The surface covered by our nanobody is a largely acidic patch on a type-4 uracil-DNA glycosylase, a DNA repair enzyme. At its centre is the end of a helix, where aspartates alternate with small hydrophobic residues, and around it lie loops and short stretches of strand.

Here is the target: MERTDGIDVVECERCPALVDCRSRIVNGHGPVDADVALVGEAPGANEDREGRPFVGRSGDVLDEALGAAGIPRETVRIINCVRCRPPDNRDPHEEELANCRPYLDAEVDAVDPEALVTLGKVPAEHLLDRSVGVTDEAGEVYDARIAGAPRRVVVSVHPAATLYDPSQREALDRALERAADLAGESESGQSRLGEF

And here is the starting nanobody: EVQLVESGGGLVQPGGSLRLSCAASGFTFEDHYMSWVRQAPGKGLEWIGRILRVGFPLYNPSLKSLVTISRDNSKNTLYLQMNSLRAEDTATYYCATSSKRGGRELDFDYWGQGTTVTVSS

Residues are numbered sequentially along each chain, without an antibody numbering scheme. The target's helix presents A106, D109 and A110, with D112 just past its end and T4 and G6 nearby. Each round mutates the working design, meaning the best one so far. Every structure and every rise or fall in binding comes from computation, and none has been checked by experiment.

## Round 1: Y33P

We begin in CDR1 with Y33P, and the modelled interface deteriorates. The tyrosine hydrogen-bonds to both the side chain and the backbone of target D109. Proline cannot donate such bonds and also constrains the binder's backbone, which may be why this variant has no reliable placement. We keep the starting design.

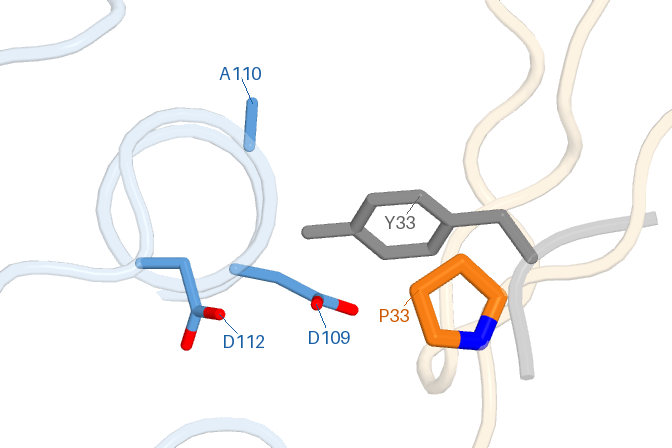
Y33P, with the old side chain in gray, the new one in orange, and target D109, A110 and D112 in blue. Here and below, any dashes link polar atoms that lie close in one sampled model; the discussion ignores those that don't recur across predictions.

## Round 2: L58G

L58G, in CDR2, brings a large predicted loss. The leucine rests against target G6, where the absence of a side chain lets it approach the backbone closely. A glycine on the binder presumably leaves that space unfilled, and the complex becomes uncertain. Leucine stays.

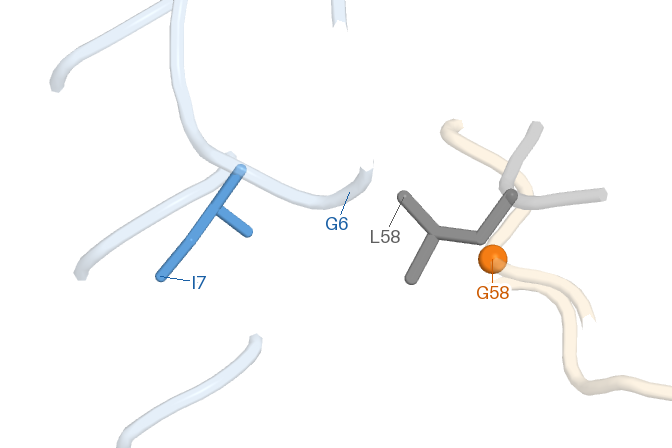
L58G beside target G6 and I7.

## Round 3: F56Y and R101K

Now we pair F56Y in CDR2 with R101K in CDR3, and the modelled interface improves. F56 leans on target A106. Tyrosine preserves that contact and reaches target G6, while its hydroxyl allows hydrogen bonds to T4 and the G6 backbone.

R101 lies against target V111 and D112, bonding to the backbone of the former and making a salt bridge with the latter. Lysine still touches D112, but hydrogen-bonds to the backbones of target A34 and D112 and pairs its charge with D35. Since the mutations arrive together, we cannot credit either alone. Both enter the working design.

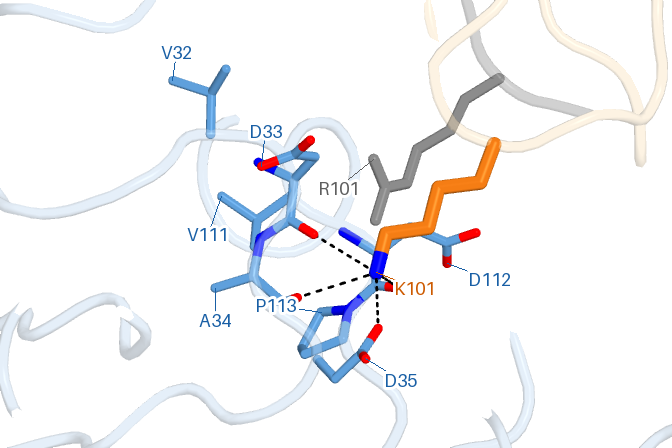
R101K among target A34, D35, V111 and D112.

## Round 4: G103R

Further along CDR3, G103R gives a predicted gain. Neither residue has a consistent target partner in this comparison, so direct contacts do not explain it. The binder does shift on the target, and a less flexible loop or extra positive charge near an acidic surface might contribute. We carry R103 forward.

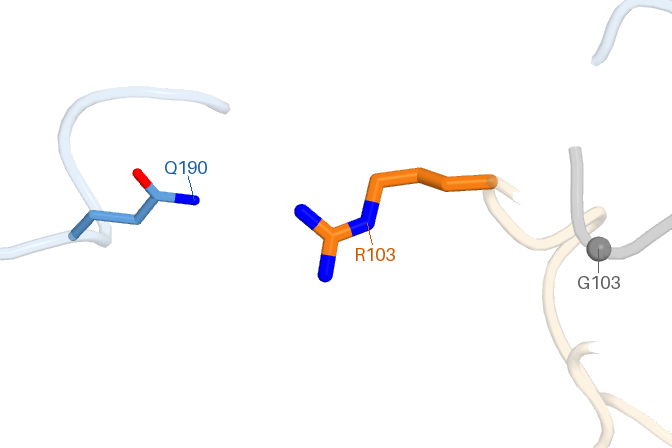
G103R near target Q190, with the old binder superimposed on the new pose.

## Round 5: K101Y

With K101Y in CDR3, the modelled interface deteriorates sharply. In the shifted working design, the lysine sits against target V111 and D112 and hydrogen-bonds to the backbones of D33 and V111. The tyrosine variant cannot be positioned with confidence. A slender, positive side chain probably suits these carbonyls and acids better than a neutral ring, and we retain K101.

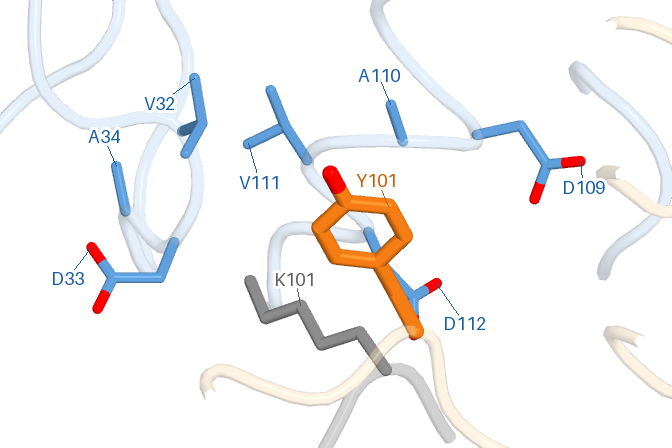
K101Y overlaid on the earlier pose, with target D33, V111 and D112.

## Round 6: V54M

Next comes V54M in CDR2, a large predicted loss. The valine fits against target D109 and A147, and its backbone hydrogen-bonds to D109. Methionine is also hydrophobic, but its extra length may prevent so close an approach, although we have no dependable structure in which to check. The working design is unchanged.

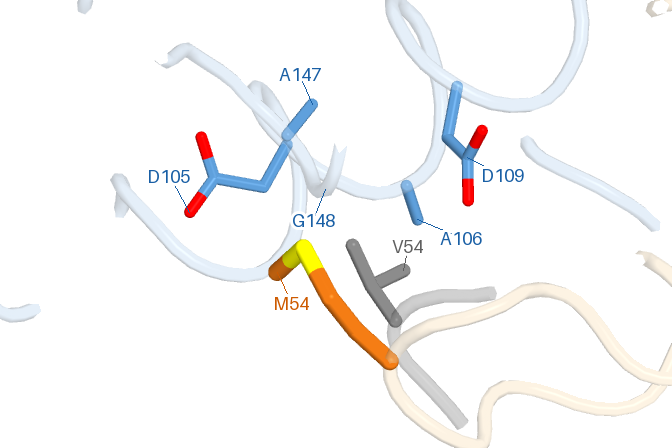
V54M placed on the earlier pose, near target D105, D109 and A147.

## Round 7: L52F

The modelled interface deteriorates badly when CDR2 takes L52F. Leucine lies across A106, D109 and A110 on the target helix, whereas phenylalanine yields no clear binding arrangement. The small alanines let the binder come close, plausibly too close to accommodate a rigid ring. L52 remains.

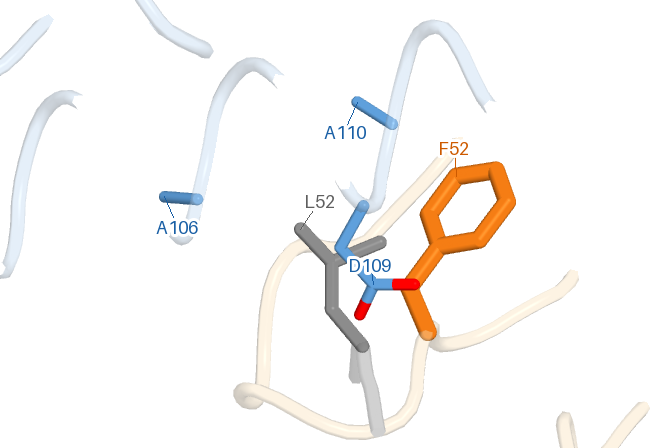
L52F facing target A106, D109 and A110.

## Round 8: R53P and L58F

Combining R53P and L58F in CDR2 produces a heavy predicted loss. R53 forms salt bridges with target D109 and D112, and its backbone hydrogen-bonds to D109. Proline removes both the charge and the backbone NH. Meanwhile, phenylalanine replaces the leucine over target G6. Either mutation could account for the poorly defined complex, and neither is kept.

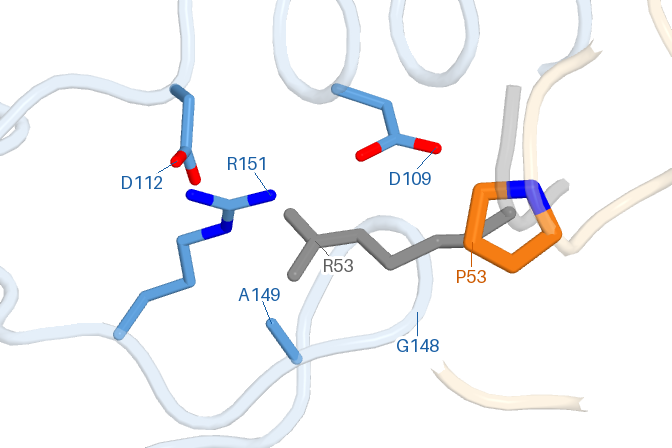
R53P superimposed on the earlier pose, with target D109, D112 and R151.

## Round 9: L58F

Taken alone, L58F causes a large predicted loss. Leucine's contact with target G6 gives way to an uncertain placement. Since glycine also fares badly here, the position seems to need a particular size and shape. This mutation could explain the previous round by itself, so the cost of R53P is unknown. We stay with L58.

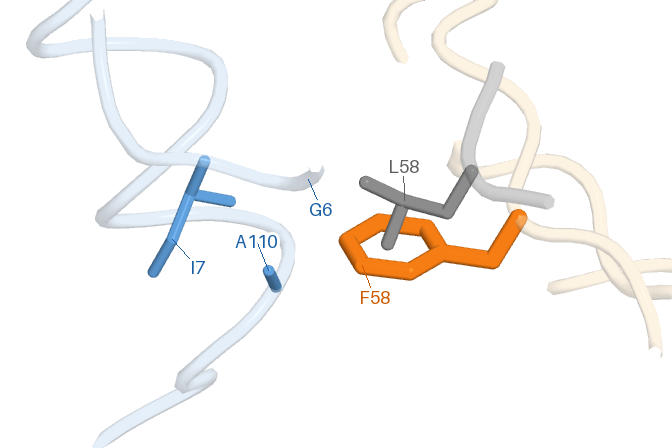
L58F next to target G6, I7 and A110.

## Round 10: L52E

We turn to L52E in CDR2, and the modelled interface deteriorates severely. No convincing arrangement replaces leucine's packing against target A106, D109 and A110. Glutamate would put a negative charge against the alanine methyl groups and beside an aspartate. Together with L52F, this suggests a need for both hydrophobicity and moderate size, and leucine is retained.

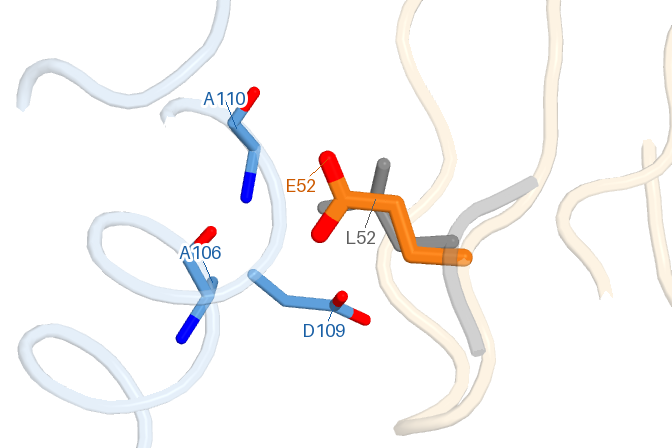
L52E set on the earlier pose, opposite target A106, D109 and A110.

## Round 11: R53F

A steep predicted loss follows R53F in CDR2. Phenylalanine retains a backbone NH but cannot replace arginine's salt bridges to target D109 and D112, and the binder's position becomes unclear. We can infer that those charge pairs matter, even with the target's positive R151 close by. Arginine stays.

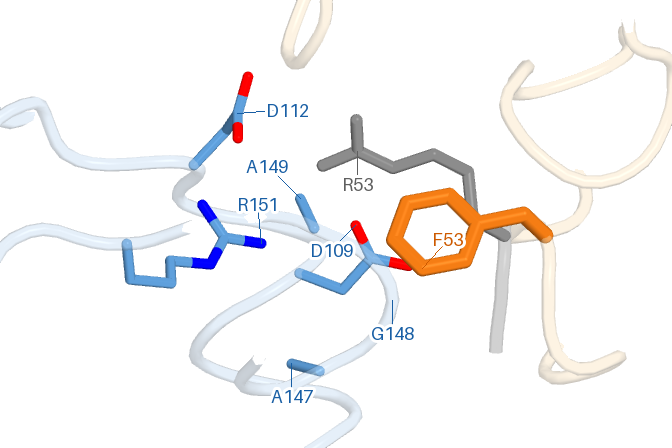
R53F overlaid on the earlier pose, among target D109, D112 and R151.

## Round 12: R53H and K100Y

Here R53H in CDR2 accompanies K100Y in CDR3, and the modelled interface deteriorates greatly. Histidine is shorter than arginine and mostly neutral, so it is unlikely to bridge target D109 and D112. K100 only grazes D112, although replacing it removes another positive charge. Position 53 is the likelier cause, but the mutations are not separated and the variant's structure is unreliable. Both are dropped.

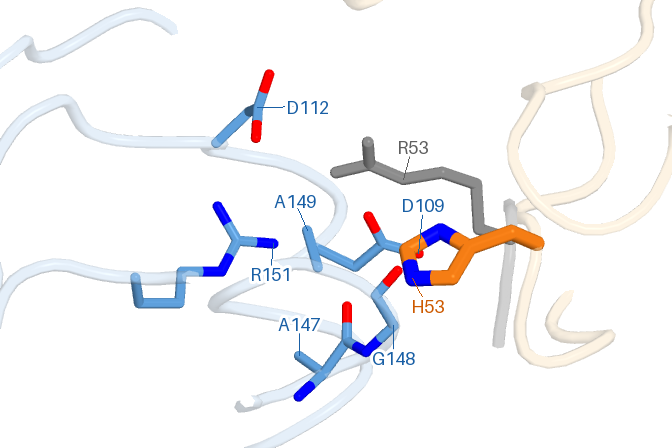
R53H mapped onto the earlier pose, near target D109, D112 and R151.

## Round 13: Y33W

Back in CDR1, Y33W yields a predicted gain. The tyrosine touches target D109 and hydrogen-bonds to its side chain and backbone. Tryptophan gives up the backbone bond, keeps the side-chain bond, and spreads over D109, A110 and D112. Its larger ring probably helps by covering more surface while still offering a donor.

The binder also shifts, so that R53 meets target G148 and K101 bonds to the backbone of target D112, and these changes may share in the gain. W33 joins the working design.

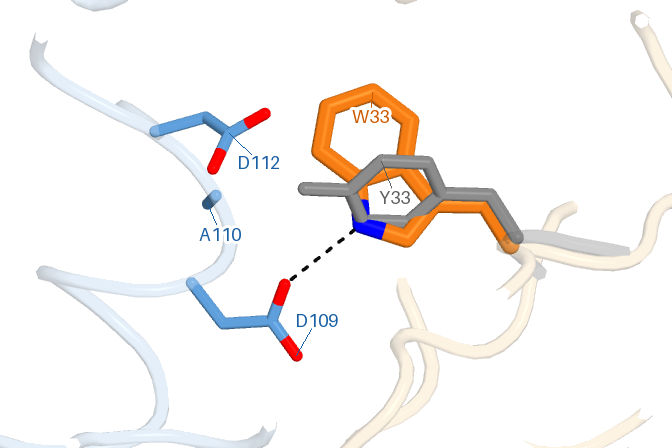
Y33W against target D109, A110 and D112.

## Round 14: L58W

Under L58W in CDR2, the modelled interface deteriorates sharply. Tryptophan contacts target G6 just as leucine does, so the contacts alone do not tell us why. Excess bulk is a reasonable guess, consistent with L58F. We keep leucine.

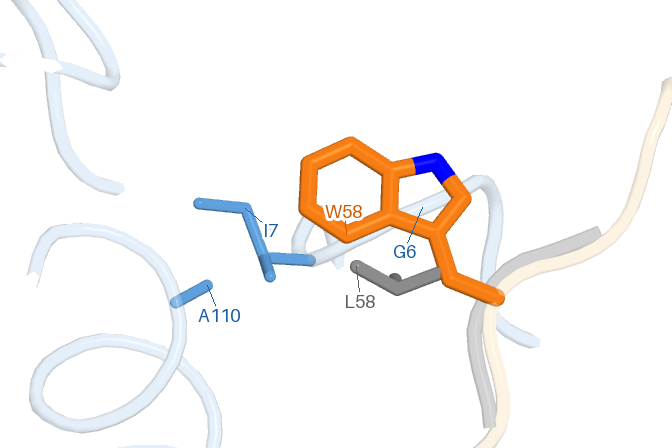
L58W alongside target G6, I7 and A110.

## Round 15: Y56V

Y56V in CDR2 leaves the modelled interface essentially unchanged. Valine still touches target A106, but loses tyrosine's packing against G6 and I7 and its hydrogen bonds to T4 and G6.

As the binder resettles, R53 reaches target A149, V54 reaches target A106, and framework K64 trades a hydrogen bond with the backbone of target T4 for a salt bridge with D5. These adjustments may compensate, so tyrosine's bonds appear dispensable. With no predicted gain, Y56 stays.

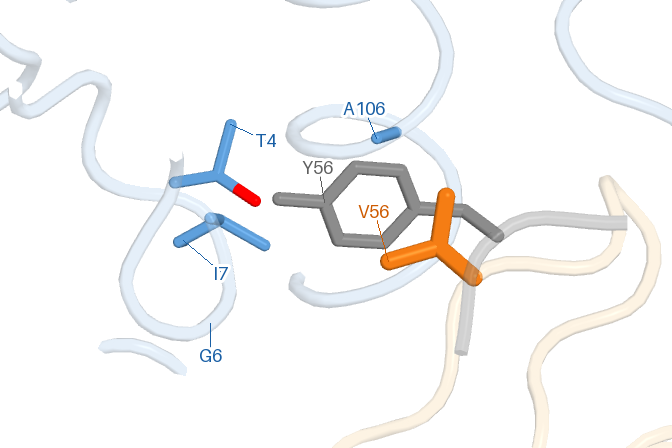
Y56V with target T4, G6, I7 and A106.

## Round 16: G26I and R53Y

G26I in CDR1, together with R53Y in CDR2, results in a large predicted loss. G26 has no lasting contact with the target, although isoleucine could distort its loop. Tyrosine at 53 forfeits the salt bridges to target D109 and D112, and the variant has no well-defined placement. This echoes R53F, but we cannot exclude a cost from G26I. Neither mutation is adopted.

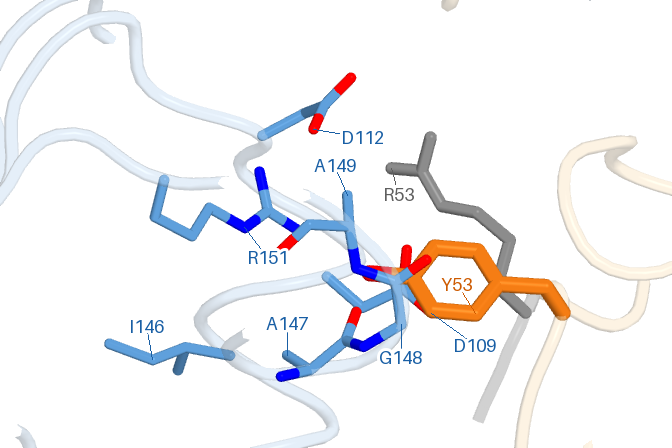
R53Y laid over the earlier pose, with target D109, D112, G148 and R151.

## The resulting design

The best design overall comes from round 13 and carries Y33W, F56Y, R101K and G103R: EVQLVESGGGLVQPGGSLRLSCAASGFTFEDHWMSWVRQAPGKGLEWIGRILRVGYPLYNPSLKSLVTISRDNSKNTLYLQMNSLRAEDTATYYCATSSKKGRRELDFDYWGQGTTVTVSS

It shows a large predicted gain over the start, with moderate confidence in the modelled interface. In this complex, R103 touches target D33, and binder D31 forms a salt bridge with target R145. The binder's V2, F27, H32, T97, S99 and Y110 gather around target F196, although no round tests those positions.

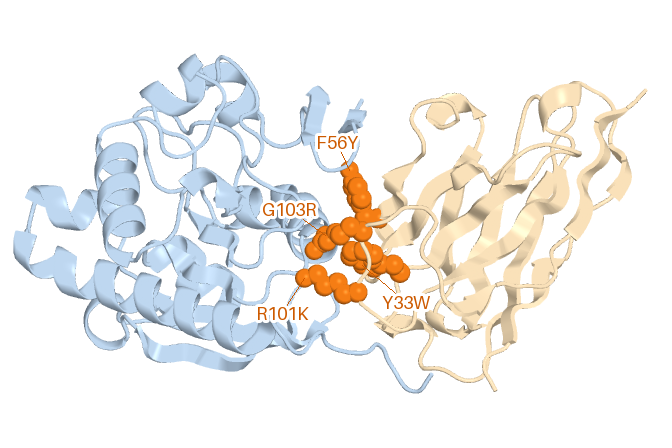
The whole final complex, with the target in pale blue, the binder in pale orange, and side chains that differ from the start as orange spheres.

So what does this target want from a binder? The predictions favor a close fit around target D109 and its helix. At binder position 33, that means a broad aromatic side chain able to donate a hydrogen bond, with tryptophan the best of those tried. At 53 they favor arginine, which pairs with target D109 and D112. They also favor modest aliphatic side chains: leucine at 52 on the helix, valine at 54 beside it, and leucine at 58 over target G6.

In CDR3, the predictions prefer lysine to tyrosine at 101, and arginine to glycine at 103, the latter for unclear reasons. Position 56 is more tolerant, accepting tyrosine or valine against target A106. The changes to avoid, on this computed evidence, are proline at 33, extra bulk at 52, 54 or 58, glycine at 58, an acid at 52, and a neutral ring in place of the positive charge at 53 or 101.